Researcher: The target is a restriction endonuclease type IV Mrr domain-containing protein from Thermococcus, possibly just one domain of it.

Target sequence: MVSHLKRSGWTIREVEKNVYKPNGQQLTEIDIIAEKNGRTVYIECKRSFGDIKPKQILTQAEYAKSKGVRKIYMYYSEDVFSPGQHYRVMEAIRNAKSKFGVDVELVQLTSEFN

Starting minibinder: MIYSKEQIRALKRIVRAARRRMTELKNAWMRAALAAPDTKSPESERLFREFERAYAVYMTLSATLKRVLREQRAAQ

The two are predicted to dock like this:
Amino acid sequence: MVSHLKRSGWTIREVEKNVYKPNGQQLTEIDIIAEKNGRTVYIECKRSFGDIKPKQILTQAEYAKSKGVRKIYMYYSEDVFSPGQHYRVMEAIRNAKSKFGVDVELVQLTSEFN
Amino acid sequence: MIYSKEQIRALKRIVRAARRRMTELKNAWMRAALAAPDTKSPESERLFREFERAYAVYMTLSATLKRVLREQRAAQ
């Protein structure tokens, strides 16, 4: 994954960043923070579409807005064709845009990323 | 052998076509949903229902293929 990002011109700034609430509990984790042409994005990597959590999308989007980050890429390797899972994820993506102004883009990894 | 090679090939083609149709509808629904991020459009809701129906067809056909292949192996 990191090699693909570097070949695409991204600079990797952080990996596995933990974000905490004021009470010390973990709010979320950001897998990769990357930069290109002065623009920062967050990148999340999942093995399967079924591992994508709608609540995580919204929590990350809210945090992203607070840091001036407007783009999140959600990478996944295996698709799960469940309509219910797809519907809930797309609703979270829609809400991330409408509530926080953050674009969440889904990207399925193919054999070319291996 | 309780199924011919031709029968199994035909069923495999049907399953692949059903998967392709389901995937096309999923992608069409996702494009429609992203085109109107602030509201659910009638078009996006219609496409989601079509995706649901195509998923049910694919799951039924996939399960049938799995059963056919299992029965064929048991007969050999």

Modeller: All structures and binding outcomes here come from computation, and none has been measured.

Researcher: What does Lys26Tyr/Met30Glu/Leu34Met do in the binder's first helix?

Modeller: It underperforms the starting design in silico by a wide margin, and cannot be placed reliably. Lys26 forms a salt bridge with target Asp79, while Met30 and Leu34 cover target Met90. Tyrosine removes the positive charge and glutamate puts a negative one beside a greasy side chain, so either could be costly.

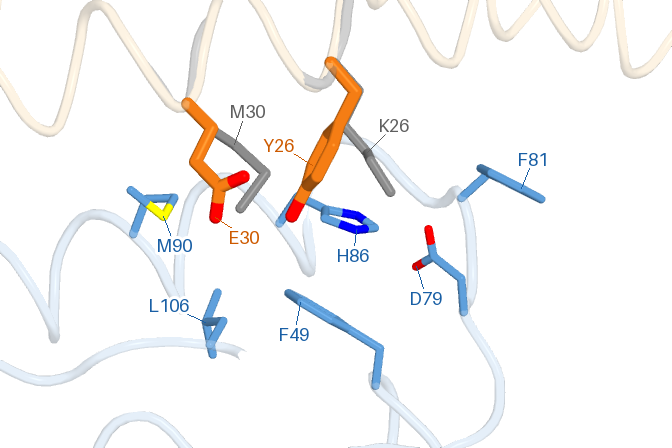
Lys26Tyr and Met30Glu overlaid on the earlier pose near target Asp79, His86 and Met90, with old side chains gray, new ones orange and target residues blue. Only one of the repeated predictions is pictured each time, with dashes for its possible hydrogen bonds; a bond that most other predictions lack is treated as absent in the text.

Researcher: And Met22Arg/Thr39Leu/Ser44Val?

Modeller: Predicted affinity is much higher, and this becomes the incumbent. Arg22, in the first helix, trades methionine's contact with target Phe81 for a hydrogen bond to the target's Asp79 backbone. In the loop, Thr39's backbone bonded to target Arg94; Leu39 instead nestles against target Tyr87, Met90, Glu91 and Arg94. Val44, in the second helix, makes no lasting contact. The added nonpolar packing and arginine bond plausibly outweigh binder Lys40's lost bonds to target Tyr87 and Glu91, though the credit cannot be divided.

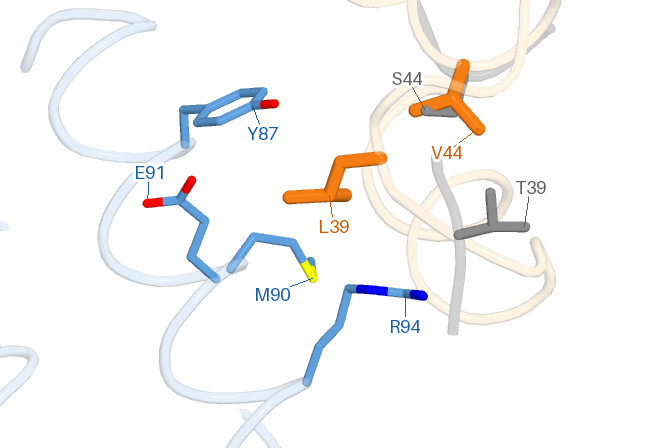
Thr39Leu and Ser44Val near target Tyr87, Met90, Glu91 and Arg94, with the old binder overlaid on the new pose.

Researcher: How does Ala33Ser/Glu45Lys/Glu52His compare with that incumbent?

Modeller: It falls far behind in silico, with no dependable placement. Ala33, late in the first helix, touches target Met90 and bonds through its backbone to target Arg94. Serine is more polar and less favorable in a helix, which may hurt there. In the second helix, Glu52 rests against target Pro83 and Glu45 has no stable partner.

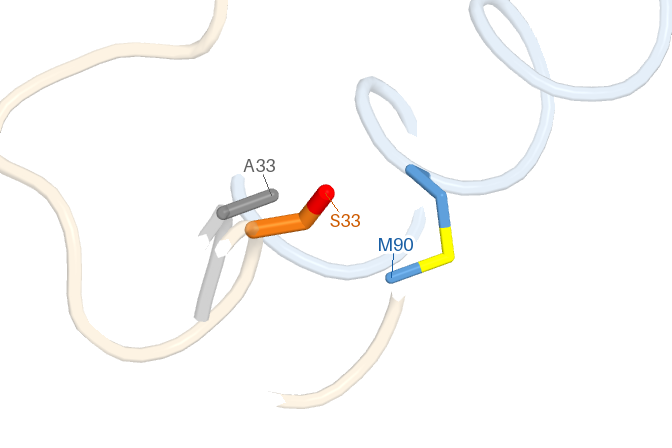
Ala33Ser beside target Met90.

Researcher: What about Ala33Ile/Ala36Gln?

Modeller: Predicted affinity drops sharply, and the complex becomes uncertain. Both alanines offer backbone hydrogen bonds to target Arg94, where the first helix gives way to the loop. Such bonds need a close approach, which larger side chains might obstruct.

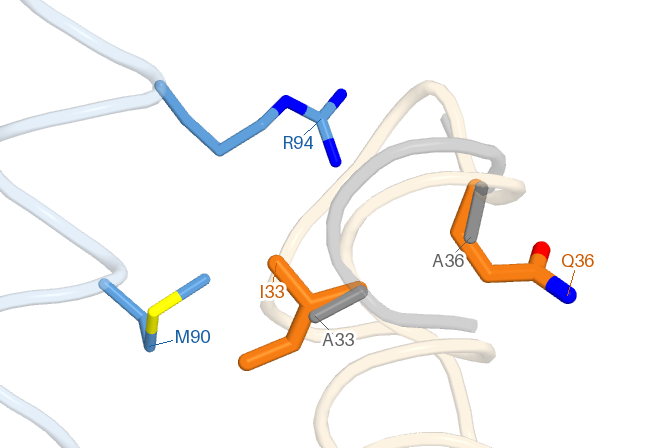
Ala33Ile and Ala36Gln near target Met90 and Arg94.

Researcher: How does Arg22Tyr/Ala36Ile/Glu45Ala fare?

Modeller: It underperforms heavily in silico, leaving no trustworthy structure. Tyrosine replaces the arginine that bonds to the target's Asp79 backbone, removing a positive charge near an acid. Branched isoleucine could also distort the loop beside target Arg94. Glu45 has no regular contact to lose.

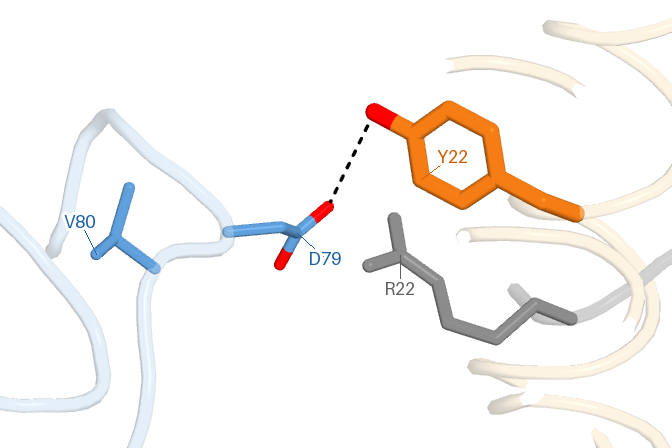
Arg22Tyr near target Asp79 and Val80.

Researcher: What happens with Pro37Trp/Phe48Val/Tyr55Ile?

Modeller: Predicted affinity is far lower, and the binder's position is unresolved. On the second helix, Phe48 lies against target Pro83 and Tyr87, and Tyr55 covers target Phe81, Ser82 and Pro83. Aromatic faces suit a proline ring, and smaller branched residues probably cover it poorly. Replacing Pro37 may also loosen the loop backbone that bonds to target Arg94.

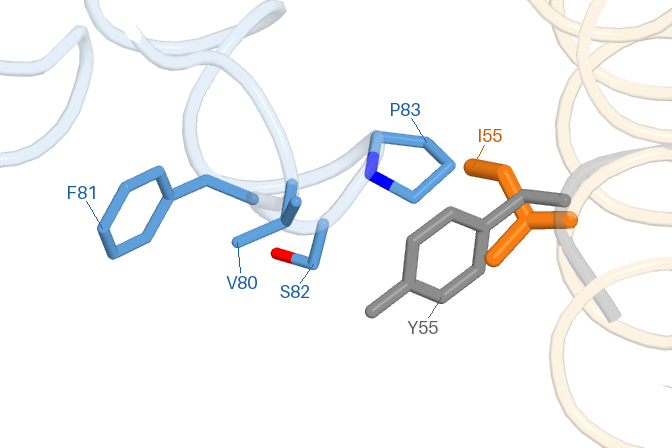
Tyr55Ile overlaid on the earlier pose near target Phe81, Ser82 and Pro83.

Researcher: And Arg19Tyr/Ser62Arg?

Modeller: This mutant outperforms the incumbent in silico and takes its place. Arg19, in the first helix, had no persistent contact, whereas Tyr19 hydrogen-bonds to the target's Asp79 backbone. Binder Arg22 gives up its own bond to that backbone and gains one to target His86. Position 62, in the second helix, stays unengaged with either residue. The rearranged bonding is the likelier explanation, but the changes are not tested separately.

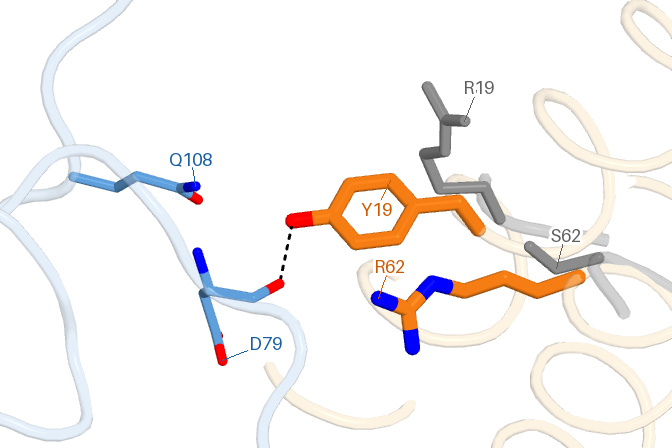
Arg19Tyr and Ser62Arg, with target Asp79 and Gln108.

Researcher: What does Phe48Asp/Phe51Trp do?

Modeller: It lowers predicted affinity greatly, and no convincing pose emerges. Both phenylalanines touch target Pro83, with Phe48 also reaching target Tyr87 and Phe51 reaching target His86. Aspartate puts a charge into this cluster of rings, and tryptophan may be too large for it.

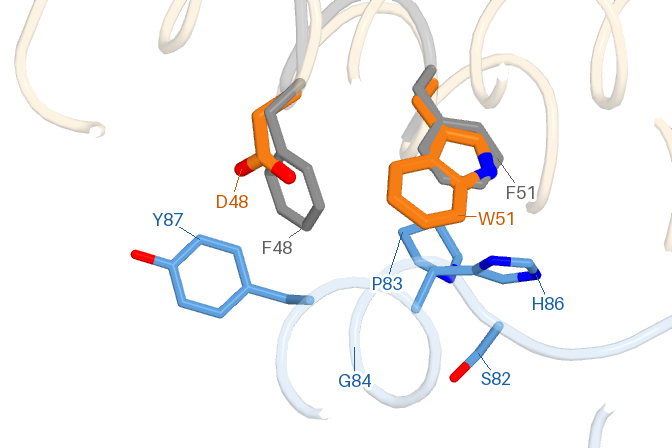
Phe48Asp and Phe51Trp overlaid on the earlier pose near target Pro83, His86 and Tyr87.

Researcher: How about Trp29His/Leu34Glu/Phe48Ile?

Modeller: The mutant badly underperforms in silico and has no well-defined placement. Trp29, in the first helix, spans target His86, Tyr87 and Met90. Histidine is smaller and more polar, glutamate charges Leu34's contact with target Met90, and isoleucine removes the ring at 48. Together they probably erode the nonpolar center of the interface.

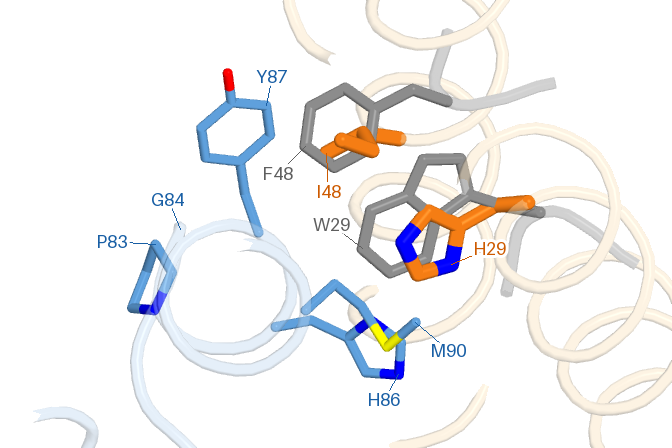
Trp29His and Phe48Ile near target Pro83, His86, Tyr87 and Met90.

Researcher: And Ala36Tyr/Pro37Lys/Glu52Tyr?

Modeller: Predicted affinity is much lower, with the docking left in doubt. Ala36 and Pro37 both present backbone to target Arg94. Extra bulk, lost rigidity or a lysine near that arginine could disturb the arrangement. Tyrosine might also crowd target Pro83, which Glu52 contacts.

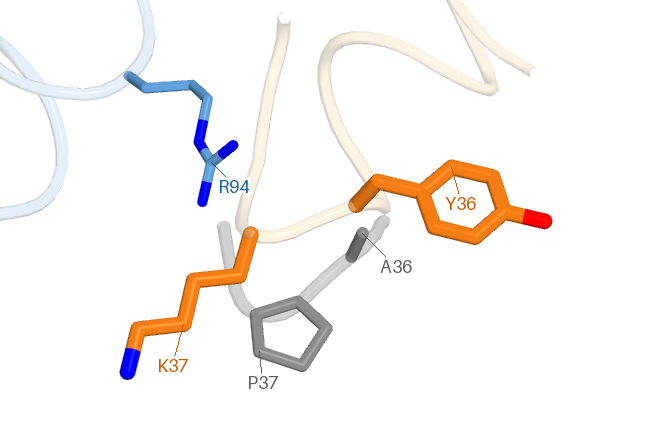
Ala36Tyr and Pro37Lys beside target Arg94.

Researcher: What about Tyr19Arg/Arg22Met/Arg62Ser, which restores those starting residues?

Modeller: It underperforms the incumbent in silico. Arg19 only grazes target Asp79 and Val80, losing tyrosine's hydrogen bond. The incumbent's Arg22 forms a salt bridge with target Asp79 and bonds to the target's Phe81 backbone and His86; methionine keeps none of this. Position 62 remains out of contact, so the lost polar network probably explains the decline.

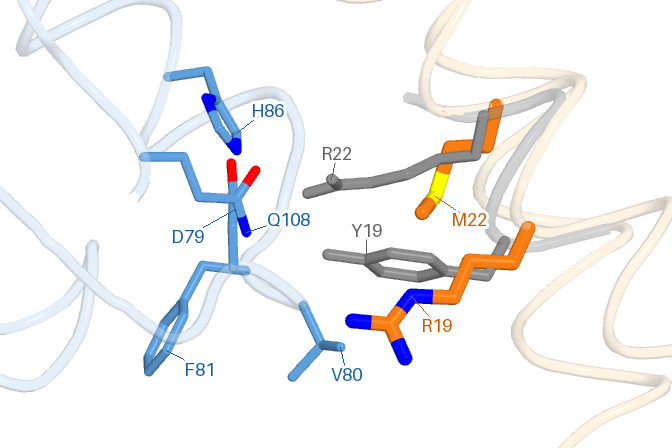
Tyr19Arg and Arg22Met near target Asp79, Val80, Phe81 and His86.

Researcher: How does Leu34Trp/Asp38Trp do?

Modeller: Predicted affinity falls steeply, and the pose is unreliable. Leu34 sits against target Met90, while Asp38, in the loop, just brushes target Arg94. Tryptophans offer more nonpolar surface, but may not fit around the end of the helix.

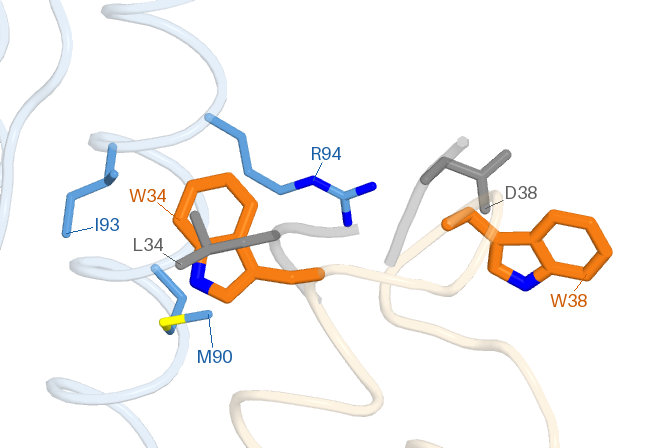
Leu34Trp and Asp38Trp near target Met90, Ile93 and Arg94.

Researcher: And Trp29Phe/Leu39Thr/Phe48Tyr?

Modeller: Predicted affinity is about the same, so the incumbent stays. Of tryptophan's partners, Phe29 retains only target Tyr87, while binder Met30 picks up target His86. Thr39 loses target Glu91 but still touches target Met90 and Arg94, and hydrogen-bonds to target Tyr87. Tyr48 preserves the ring contacts and adds a bond to the target's Gly84 backbone. The new bonds may offset the reduced packing.

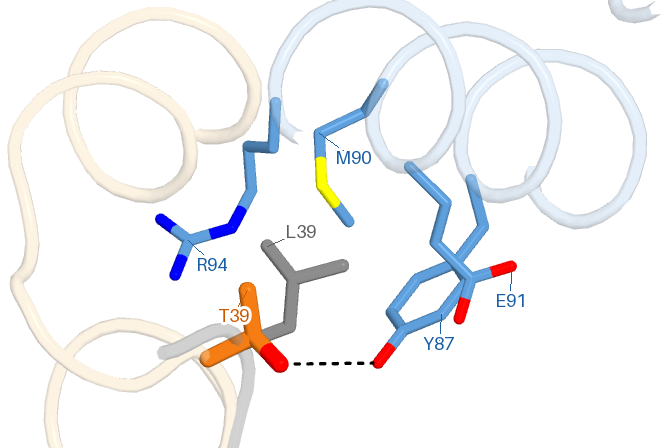
Leu39Thr among target Tyr87, Met90, Glu91 and Arg94.

Researcher: What does Thr23Asn/Asp38Ser do?

Modeller: It is roughly level with the incumbent in silico and is not carried forward. Thr23, in the first helix, has no firm partner, and asparagine only skims target Gln108. Ser38 is as marginal to target Arg94 as aspartate was. Both positions appear peripheral enough to accept these small polar residues.

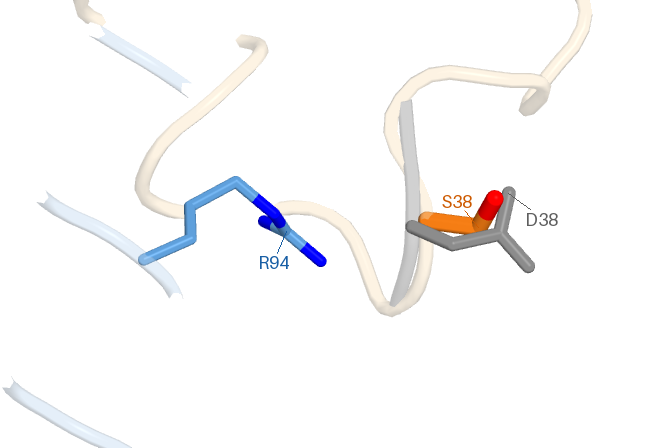
Asp38Ser near target Arg94.

Researcher: How about Arg22His/Pro37Gly/Lys40Glu?

Modeller: This one underperforms severely in silico. His22, shorter and mostly uncharged, hardly reaches target Asp79 and loses arginine's network. Gly37 no longer bonds to target Arg94, and neither do binder Ala33 and Ala36, suggesting that a more flexible loop holds its shape poorly. Position 40 only grazes target Tyr87 with either charge. Both ends of the interface suffer.

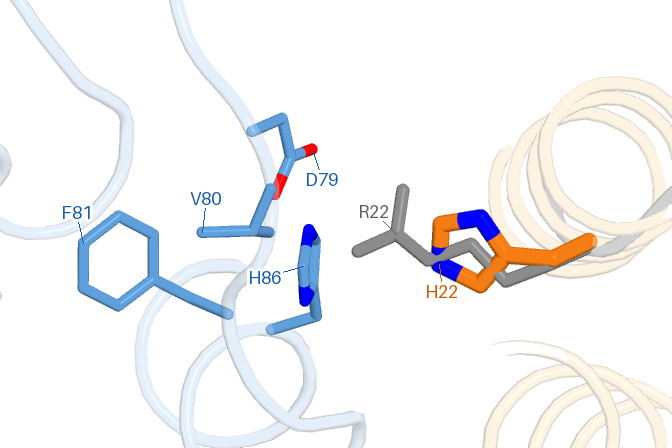
Arg22His near target Asp79, Phe81 and His86.

Researcher: And Leu39Phe/Glu52Asp/Tyr55Asn?

Modeller: Predicted affinity is far lower, without a credible complex. Phenylalanine may overfill Leu39's place between target Tyr87 and Arg94. Aspartate shortens the side chain against target Pro83, and asparagine removes Tyr55's broad cover of target Phe81 through Pro83. Any of these could contribute.

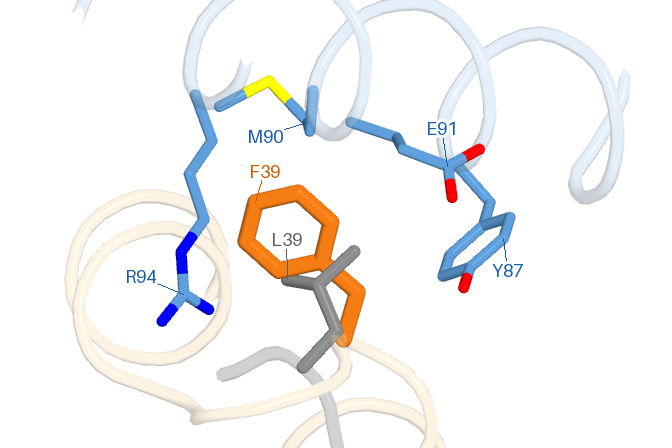
Leu39Phe among target Tyr87, Met90, Glu91 and Arg94.

Researcher: What happens with Glu52Gln/Tyr55Arg?

Modeller: The mutant underperforms by a large margin in silico, and the binder shifts. Both positions lose target Pro83: Gln52 merely brushes target Phe81, while Arg55 forms a salt bridge and hydrogen bond with target Asp79. Binder Tyr19 loses its bond, and binder Arg22 leaves target Phe81 and His86 for Gln108. The new charge pair apparently cannot repay the lost packing and bonds.

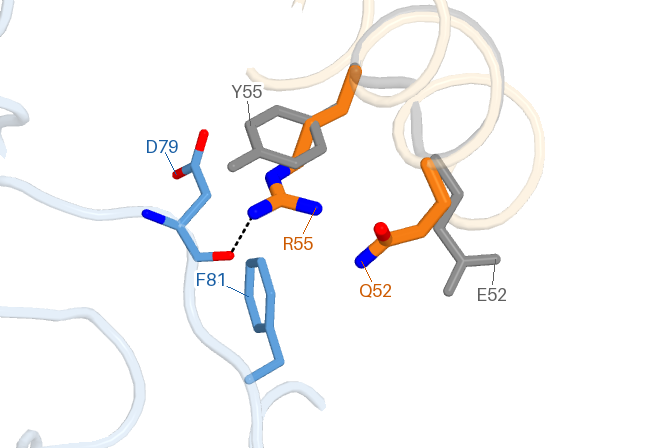
Tyr55Arg and Glu52Gln near target Asp79 and Phe81, with the old binder overlaid on the new pose.

Researcher: How does Ala33Tyr/Asp38Asn/Phe51Trp compare?

Modeller: Its predicted affinity is much lower, and its placement is uncertain. Tyrosine needs far more room than Ala33 beside target Met90, and tryptophan enlarges the ring against target Pro83 and His86. Crowding seems a likelier cause than the change at 38, where aspartate has little contact and serine is tolerated.

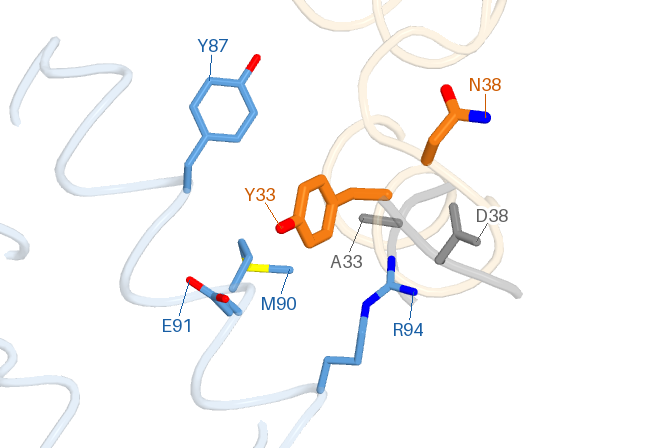
Ala33Tyr and Asp38Asn near target Tyr87, Met90, Glu91 and Arg94.

Researcher: And Leu39Val/Phe48Ala?

Modeller: It trails the incumbent greatly in silico, with no settled pose. Both changes shrink side chains that meet target Tyr87, and alanine also removes the ring against target Pro83. Since threonine, similar in size to valine, is tolerated at 39 alongside Tyr48, the missing ring is the stronger suspect.

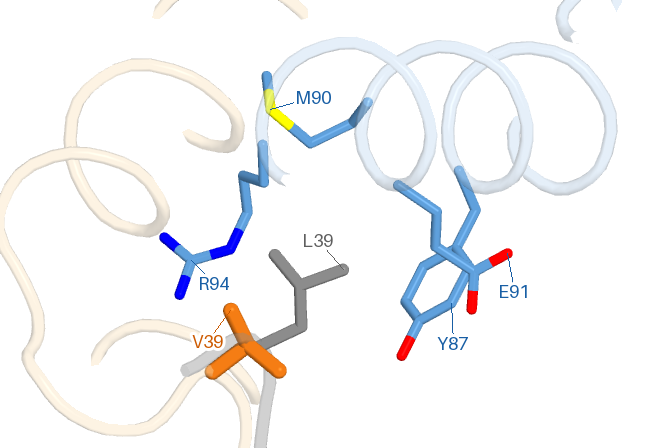
Leu39Val overlaid on the earlier pose near target Tyr87, Met90, Glu91 and Arg94.

Researcher: Which design is best overall?

Modeller: The incumbent carrying Arg19Tyr/Met22Arg/Thr39Leu/Ser44Val/Ser62Arg. It far outperforms the starting design in silico, and its interface is modelled with confidence.

Final sequence: MIYSKEQIRALKRIVRAAYRRRTELKNAWMRAALAAPDLKSPEVERLFREFERAYAVYMTLRATLKRVLREQRAAQ

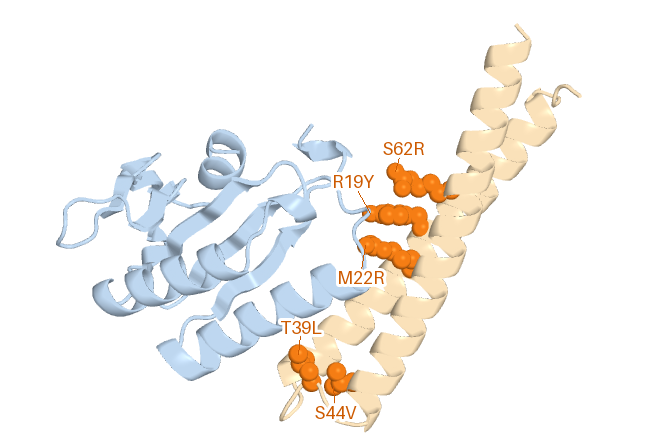
The whole final complex, with the target pale blue, the binder pale orange and side chains that differ from the start as orange spheres.

Researcher: What does this target want from a binder?

Modeller: The predictions favor a nonpolar center with polar anchors at each end, although grouped changes make individual preferences tentative.

Around target Phe81, Pro83, His86 and Tyr87, they favor aromatic binder residues: tryptophan or possibly phenylalanine at 29, phenylalanine or tyrosine at 48, Phe51 and Tyr55, with Glu52 alongside. Binder Met30, Ala33, Leu34 and Leu39 cover target Met90, with threonine a possible alternative at 39.

At one end, target Asp79 suits a hydrogen-bond donor at binder position 19 and long positive side chains, Arg22 and Lys26. At the other, target Arg94 is held by the backbone of compact binder residues Ala33, Ala36 and Pro37.

The predictions disfavor acids against target Met90 or Pro83, removing the rings at 48 or 55, tryptophan at 51, and adding bulk or flexibility where the binder's first helix turns into the loop.